# Antibody substitutions at the surface of a bacterial RidA family protein

The antibody Fv covers a stretch of β-sheet on its target, a bacterial RidA family protein, together with adjoining loops and the edges of nearby helices. This surface mixes exposed backbone and hydrophobic side chains with charges of both signs. All structures are models, and each verdict on binding comes from calculation rather than experiment.

Target sequence: MADERDIRAMKVARAEFTKHGFDTARADLHVTRGVLHIGGIIQIPGRSDRAEVTHDVETIARVLKTRPEFRDVVIDAIYLA

Starting design: VH: QVQLVQSGAEVKKPGSSVKVSCKASGGSSDILIISWVRQAPGQGLEWMGWIVIQDGQTNYAQKFQGRVIITADESSNTAYMELNSLKSEDTAVYYCAKIELLKDEDEPNSNHLIMVIWGQGTMVTVSS VL: DIVLTQTPLSLPVSLGDQASISCRSSQSYLGIYGFSYFHWYLQKPGQSPKLLIYKVSYRYSGVPDRFSGSGSGTDFTLKISRVEAEDLGVYFCSQSRNRAISTFGAGTKLELK

A model of the two together, with the target as the first chain:
């Protein structure tokens, strides 16, 4: 059951990923009671180094954790360059 | 449609190692994530780990850490599972399975990683 | 560690019967490591497992609609409305969660009386 706050949080999360150039077509993204779960596969087109993708996702997670829409961000994804 | 073909049956002595191969063919997917699962005779399924063939990224079940090594050869789309220090309890059929992304049509970004396509299995017998 | 408990372990049926198989997870959510999802596999005699139901209730491509899945929290059920001979075998529930782990129940053998 989707909460209106969780729906808005999802929009914020997608915007943040798009802003940083991520391809989330293969991602599994959920917000439940203010917790963002990031799963599936996360890619950045044009990157050649998985460590850079990992670093960038972790940076986004830190940014999202500072926003009022989120209580926590849990990362459970496979990163591909 | 991807097909997974595994190497043939093996008989091993306790304390030795086995290396099972799993070749993926016939697909168009850029991403090959191969999982390894074993099944002792008359028993259930036990997940061992997975590998992303394209970059060698692995994840292991805690039970098998230190004993299992999963590797890949991207040029041949082949994954390998090596199990060391074999015991009689390791007698099992070893399966490889391709993890696929299955999508919920009603939900954007709802991609679930699920073992869908399975190899034929490789019987490994450990006997003293 | 998550434990999946299937009941029953053996389910004798007659062809045409309705069958119901339960799977209970030792944990209802995995917020520390992300979401988990429940699936059902069928392993027919001498064959590899085949996916039937994913994400609790979605039938995989080609699976007949006599198979249905349901559940929430820790309790999940697979139902077969009219058992046919090709349905005989061992049914496994499975929980997949974050990049690390797939867990399987011990299996339920669907067999003729």
């Amino acid at each position: 059951m989707a909460d209106e706050r969780d729906i808005r949080a999802m929009k914020v999360a997608r915007a943040e990923f798009t802003k940083h150039g991520f391809d989330t077509a293969r991602a599994d993204l959920h917000v439940t009671r203010g917790v963002l779960h990031i799963g599936g596969i996360i890619q950045i087109p044009g990157r050649s180094d998985r460590a850079e993708v990992t670093h960038d996702v972790e940076t986004i997670a830190r940014v999202l954790k500072t926003r009022p829409e989120f209580r926590d961000v849990v990362i459970d994804a496979i990163y591909l360059a | 449609q991807v097909q997974l073909v595994q190497s043939g049956a093996e008989v091993k002595k306790p304390g030795s190692s086995v290396k099972v191969s799993c070749k993926a063919s016939g697909g168009s997917s850029d991403i090959l994530i191969i999982s390894w699962v074993r099944q002792a005779p008359g028993q259930g399924l036990e997940w061992m780990g997975w590998i992303v063939i394209q970059d060698g990224q692995t994840n292991y079940a805690q039970k098998f850490q230190g004993r299992v090594i999963i590797t890949a050869d991207e040029s041949s789309n082949t994954a390998y599972m090596e199990l060391n220090s074999l015991k009689s309890e390791d007698t099992a059929v070893y399966y490889c399975a391709k993890i696929e992304l299955l999508k919920d049509e009603d939900e954007p970004n709802s991609n679930h990683l699920i073992m869908v396509i399975w190899g034929q299995g490789t019987m490994v017998t450990v006997s003293s | 560690d998550i434990v999946l408990t299937q009941t029953p372990l053996s389910l004798p049926v007659s062809l045409g019967d309705q069958a119901s198989i339960s799977c209970r997870s030792s944990q209802s959510y995995l917020g520390i490591y992300g979401f988990s999802y429940f699936h059902w596999y069928l392993q027919k005699p001498g064959q590899s497992p085949k996916l039937l139901i994913y994400k609790v209730s979605y039938r995989y491509s080609g699976v007949p609609d006599r198979f249905s899945g349901s559940g929430s929290g820790t309790d999940f059920t697979l139902k077969i409305s009219r058992v046919e001979a090709e349905d005989l075998g061992v049914y496994f529930c499975s929980q997949s969660r974050n990049r690390a782990i797939s867990t399987f129940g011990a299996g339920t053998k669907l067999e003729l009386k």

Numbering is sequential along each chain. Antibody residues are labelled heavy-chain or light-chain, and each mutant is built on and compared with the running best, initially the starting design.

## 1. Light-chain F35T

Light-chain F35, in CDR-L1, rests against target strand residues H30 and H37. With threonine here, predicted affinity is essentially unchanged. The threonine touches and hydrogen-bonds to H30, while light-chain Y37 gains a hydrogen bond to target H37, so polar contacts may compensate for the lost ring.

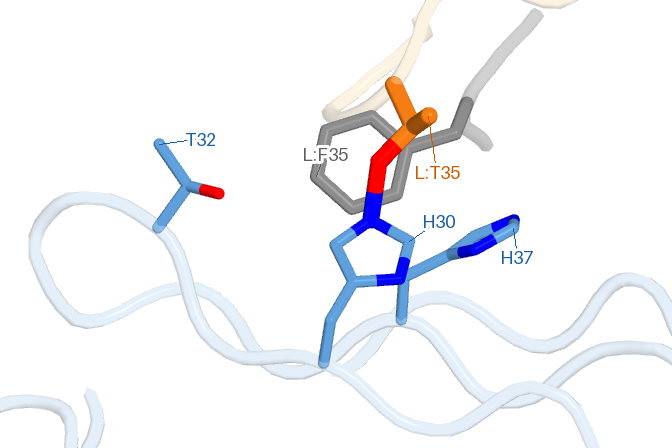
Light-chain F35T near target H30 and H37, with the old side chain gray, the new one orange and target residues blue. These views use one predicted model apiece and draw its polar contacts as dashes; the text goes by what most predictions agree on, which may be fewer bonds.

## 2. Heavy-chain I31V

Heavy-chain I31, in CDR-H1, lies against target R26, I41 and L80. Shortening it to valine leaves the modelled interaction about as strong. Valine retains only L80, and light-chain Y33 picks up target V74. The full reach of isoleucine appears dispensable.

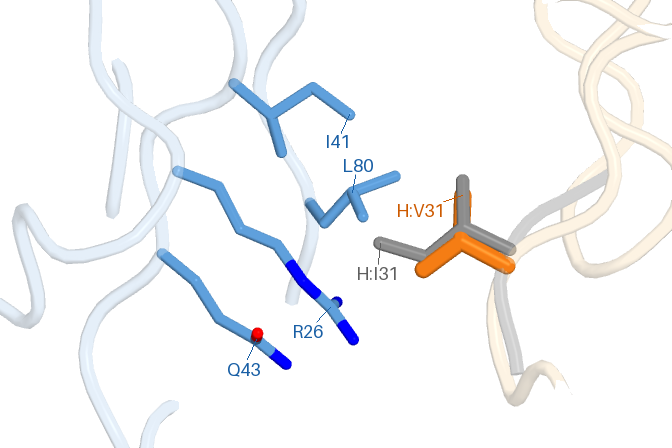
Heavy-chain I31V with target R26, I41, Q43 and L80.

## 3. Heavy-chain S110A

Heavy-chain S110, in CDR-H3, grazes target A27, D28 and H30. The alanine mutant is expected to bind about as well. Its contacts stay marginal, and heavy-chain H112 loses its hydrogen bond to target D28. Neither that bond nor the serine hydroxyl seems essential.

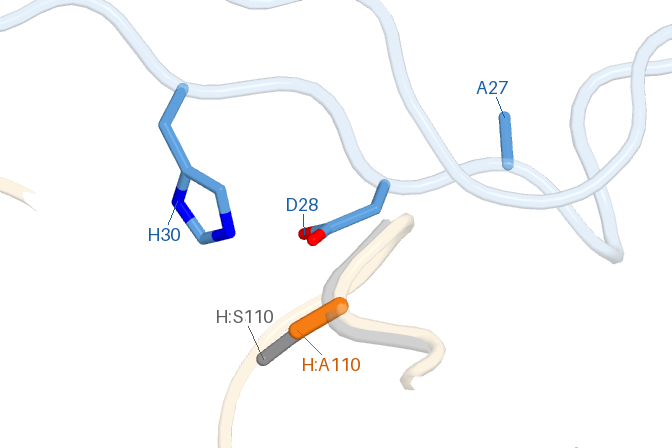
Heavy-chain S110A with target A27, D28 and H30.

## 4. Light-chain G34S

Light-chain G34, in CDR-L1, makes only faint contact with target H37 and V74. Serine has little effect on predicted binding. It brushes H37 alone, apparently adding nothing useful, and the bond from heavy-chain H112 to target D28 again disappears.

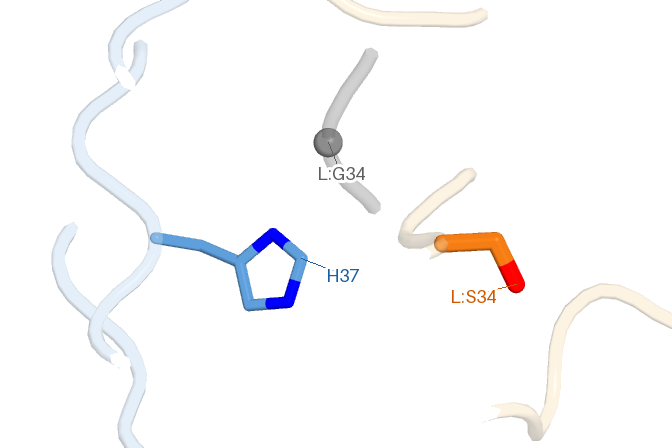
Light-chain G34S near target H37, with the old binder superimposed on the new pose.

## 5. Heavy-chain D55E + S110T

Heavy-chain D55, in CDR-H2, forms a salt bridge with target helix residue R50, while heavy-chain S110 skims the region around target D28. The modelled interface holds steady. Glutamate keeps the bridge, threonine settles against target H30, and light-chain N98 gains contact with target G39. Either acid seems able to reach the flexible arginine.

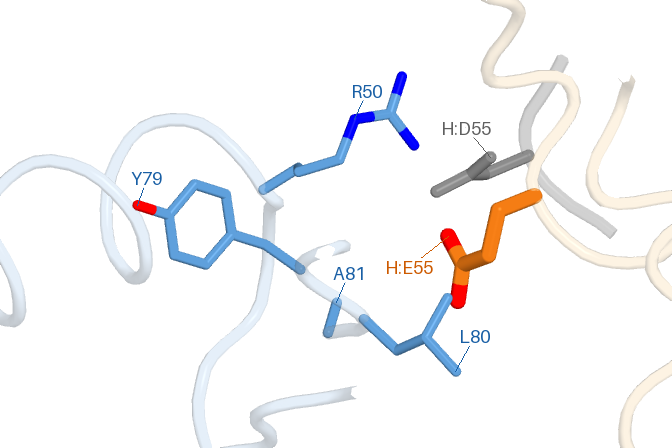
Heavy-chain D55E with target R50, Y79 and L80.

## 6. Heavy-chain D55W + L101I

Heavy-chain D55 pairs with target R50, and heavy-chain L101, in CDR-H3, contacts target R26 and I41. Predicted affinity decreases sharply. The model no longer places the antibody reliably, so new contacts cannot be assigned. Replacing a charge partner with a bulky indole is a plausible cause, but the altered branching at position 101 may also contribute.

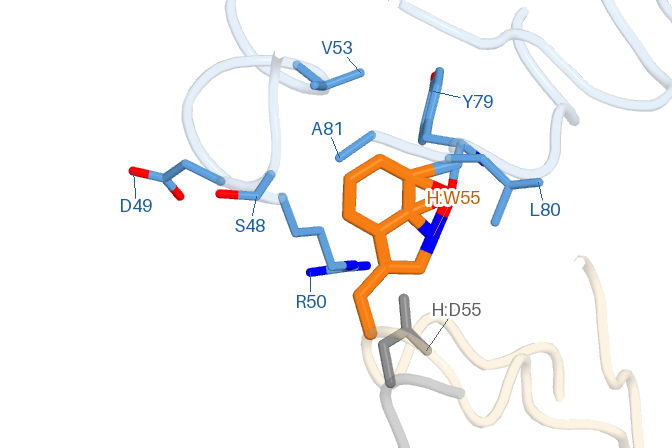
Heavy-chain D55W with target residues including D49, R50, Y79 and L80.

## 7. Light-chain Y37G

Light-chain Y37, in CDR-L1, hydrogen-bonds to target D28 and H30. Removing its side chain makes little difference to predicted affinity. Glycine has no lasting contact, and heavy-chain N109, N111 and H112 lose bonds to target T24, A27 and D28, respectively. New contacts, a backbone hydrogen bond between heavy-chain N111 and target D28 and light-chain Y33 against target H37, may offset this. The tyrosine seems to offer little net benefit.

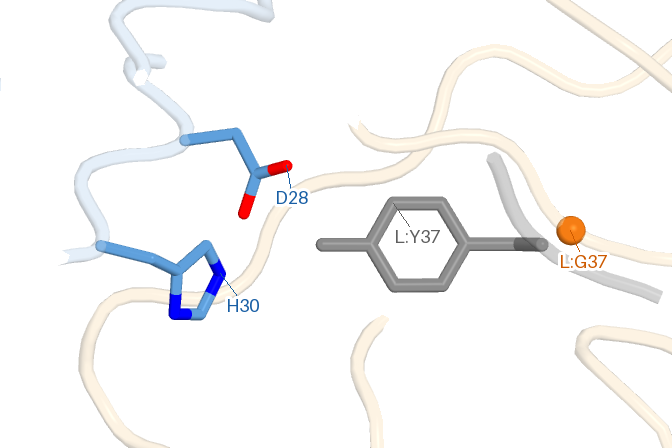
Light-chain Y37G with target D28 and H30.

## 8. Heavy-chain I31V + light-chain Y33M

Heavy-chain I31 spans target R26, I41 and L80, whereas light-chain Y33, in CDR-L1, only just reaches target V74. The mutant is expected to be a comparable binder. Valine again keeps only L80, and methionine finds no stable partner, consistent with a peripheral role for that side chain.

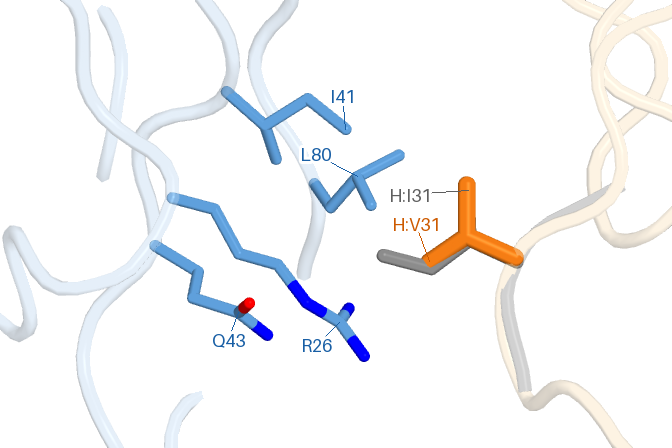
Heavy-chain I31V with target R26, I41, Q43 and L80.

## 9. Light-chain F35A + R99S

Light-chain F35 lies against target H30 and H37, and light-chain R99, in CDR-L3, lies along target loop residues D76 and A77 without forming a salt bridge. The modelled interface improves, and this mutant becomes the running best.

Serine keeps both loop contacts and adds a hydrogen bond to D76 as well as a backbone-to-backbone bond with it. Light-chain R97 now forms a salt bridge with D76. Alanine only grazes H30, light-chain Y33 gains a backbone hydrogen bond to target H37, and light-chain Y37 loses its bond to H30. Smaller side chains may let both antibody loops settle closer, although neither substitution is tested alone.

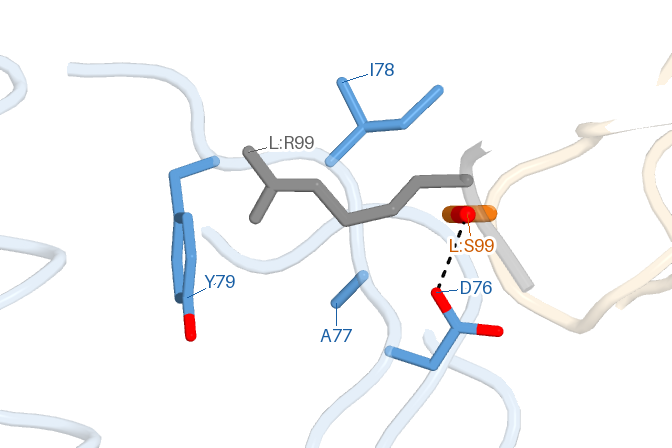
Light-chain R99S with target D76, A77 and I78.

## 10. Heavy-chain V52W + N109W

Heavy-chain V52, in CDR-H2, contacts target L80. Heavy-chain N109, in CDR-H3, hydrogen-bonds to target R14 and T24 and pairs its backbone with target L29. Together, the tryptophans are predicted to weaken binding.

W52 reaches target I41, I78 and L80, but heavy-chain I31 loses L80 and light-chain Y33 loses its bond to target H37. W109 lies against R14, T24 and L29, keeping the backbone pairing but not the other hydrogen bonds. Crowding, lost polar contacts or both could outweigh the added hydrophobic contact.

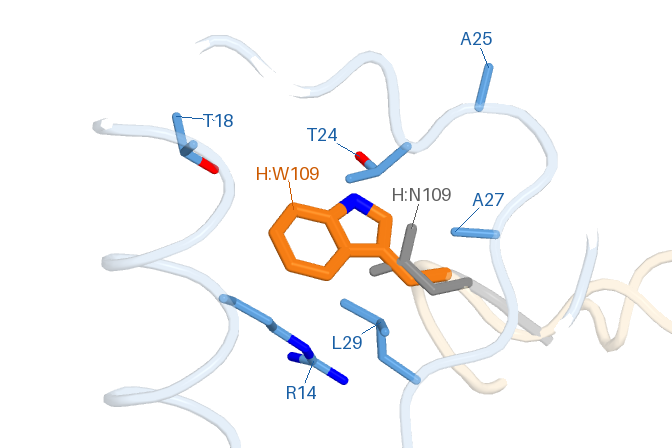
Heavy-chain N109W with target R14, T24 and L29.

## 11. Light-chain I32K

Light-chain I32, in CDR-L1, sits at the fringe of the interface near target H37. Predicted affinity stays level with lysine. It brushes target V74, and light-chain Y33 loses its backbone bond to H37. The new charge finds no acidic partner, which may explain its lack of effect.

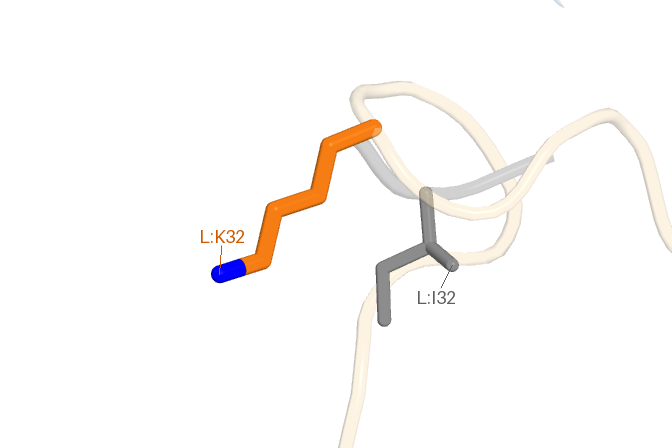
Light-chain I32K, with the old binder superimposed on the new pose and no target residue near enough to draw.

## 12. Heavy-chain L101F + light-chain S99I

Heavy-chain L101 contacts target R26 and I41, while light-chain S99 hydrogen-bonds to target D76 and touches A77. The modelled interaction is about equally strong. Phenylalanine keeps the leucine's partners, and isoleucine gives up the D76 hydrogen bonds while extending to target I78. Heavy-chain N109 also loses target T24, and heavy-chain L113 loses I41. Hydrophobic contact may compensate, suggesting that the serine's bonds are replaceable.

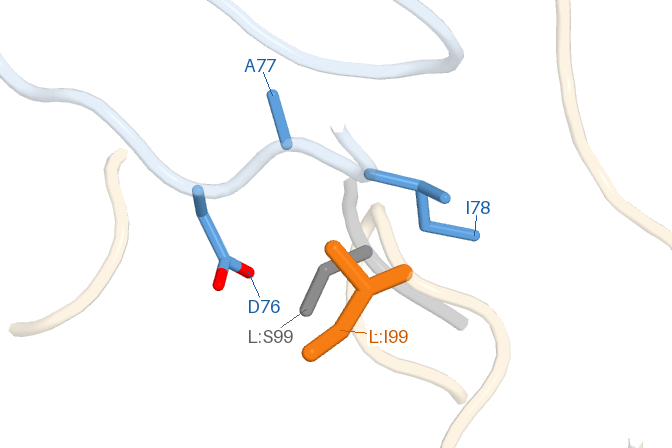
Light-chain S99I with target D76, A77 and I78.

## 13. Light-chain Y37K

In the running best, light-chain Y37 hydrogen-bonds only to target D28. Lysine is predicted to strengthen binding, and the substitution is carried forward. It forms a salt bridge with D28, with no other contact changes. Since glycine matches tyrosine in the earlier background, the gain probably comes from supplying a complementary charge rather than from removing the ring.

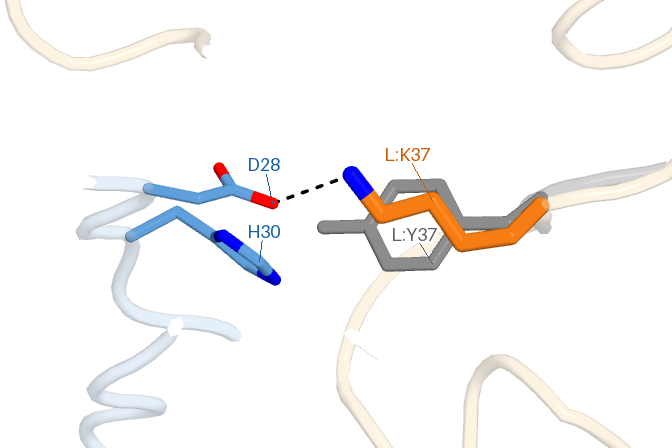
Light-chain Y37K with target D28 and H30.

## 14. Heavy-chain S28I

Heavy-chain S28, in CDR-H1, has no persistent contact with the target. Isoleucine leaves predicted binding much as it is. It also makes no contact, so the position is probably too remote to matter.

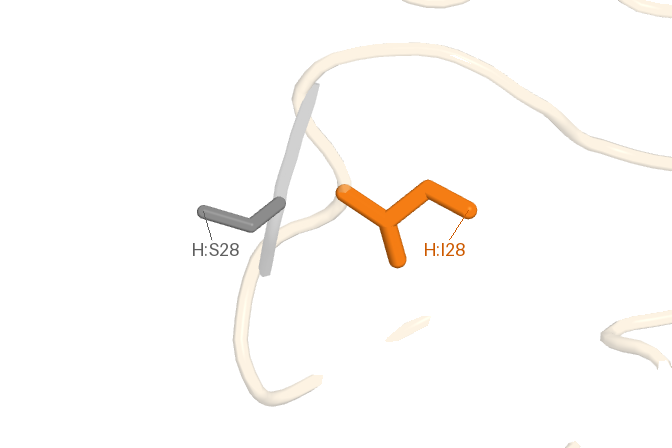
Heavy-chain S28I, with no target residue near enough to draw.

## 15. Heavy-chain N109D + light-chain I32K

Heavy-chain N109 bonds to target R14, T24 and L29, and light-chain I32 grazes target H37 and V74. The modelled interface neither improves nor deteriorates appreciably. Aspartate forms a salt bridge with R14 and keeps L29 but loses T24, while heavy-chain N111 gains a backbone bond to target D28. The lysine has no steady partner. The new bridge may merely replace the lost hydrogen bonds.

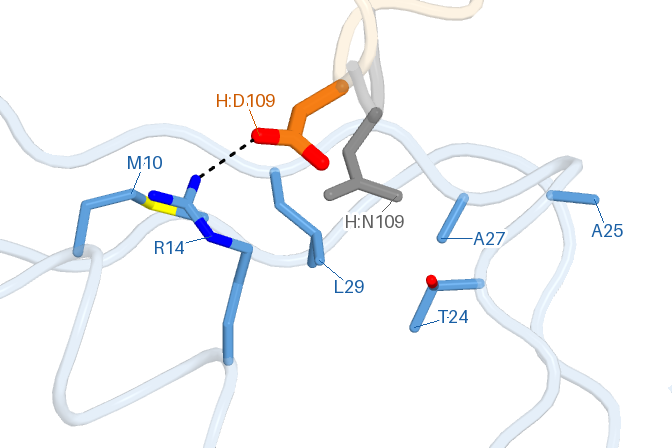
Heavy-chain N109D with target R14, T24 and L29.

## 16. Heavy-chain I31M + Q57I

Heavy-chain I31 contacts target R26, I41 and L80. Heavy-chain Q57, in CDR-H2, lies against target R50 and hydrogen-bonds to the backbone of Y79. This mutant is expected to be a weaker binder. Methionine keeps the same partners, and heavy-chain D55 gains contact with L80. The new isoleucine still touches R50 but cannot bond to Y79. That loss is the likeliest explanation, though a cost from methionine is not excluded.

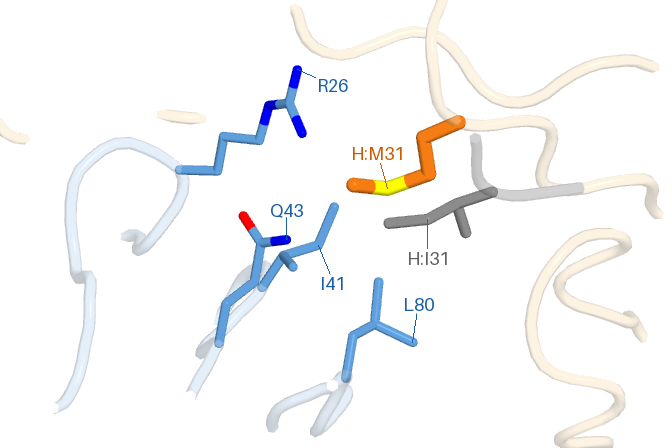
Heavy-chain I31M with target R26, I41, Q43 and L80.

## The resulting design

The best design overall is the mutant from step 13, carrying light-chain F35A + Y37K + R99S and an unchanged heavy chain. Its interface is modelled with confidence, and its predicted affinity exceeds that of the starting design.

Final sequence: VH: QVQLVQSGAEVKKPGSSVKVSCKASGGSSDILIISWVRQAPGQGLEWMGWIVIQDGQTNYAQKFQGRVIITADESSNTAYMELNSLKSEDTAVYYCAKIELLKDEDEPNSNHLIMVIWGQGTMVTVSS VL: DIVLTQTPLSLPVSLGDQASISCRSSQSYLGIYGASKFHWYLQKPGQSPKLLIYKVSYRYSGVPDRFSGSGSGTDFTLKISRVEAEDLGVYFCSQSRNSAISTFGAGTKLELK

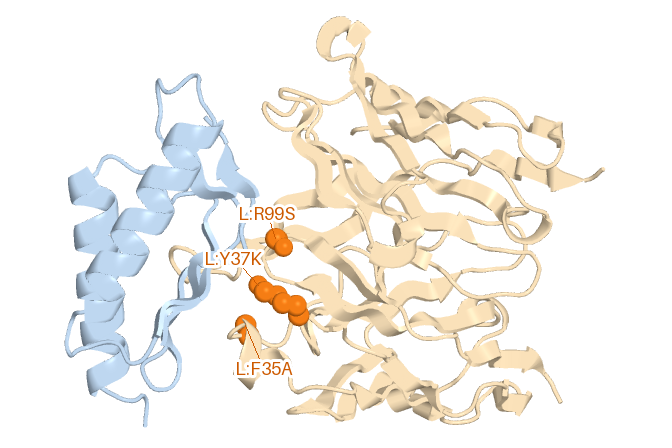
The final complex, with the target pale blue, the binder pale orange and side chains that differ from the start as orange spheres.

## What the predictions favor on this target

The predictions favor a positive charge at light-chain 37, opposite target D28. They also favor small residues at light-chain 35 and 99, taken as a pair, in a pose where light-chain R97 bridges to target D76 and the light-chain loops form backbone hydrogen bonds with target H30, H37, G40 and D76.

On the heavy chain, the preferred models keep an acid at 55 for target R50, glutamine at 57 for the Y79 backbone, and asparagine or aspartate at 109 for R14. Heavy-chain D30 pairs with target R26, and heavy-chain N111 bonds to the backbone of target A25 and A27. Hydrophobic heavy-chain I31, W50 and L113 cover target I41, I78 and L80. Of these, only position 31 is varied, and it tolerates valine.

The predictions disfavor mutants that replace the polar heavy-chain residues at 55, 57 or 109 with hydrophobic ones, although each such change comes with a second substitution. Changes at the fringe, such as heavy-chain 28 or light-chain 32 to 34, bring no predicted gain.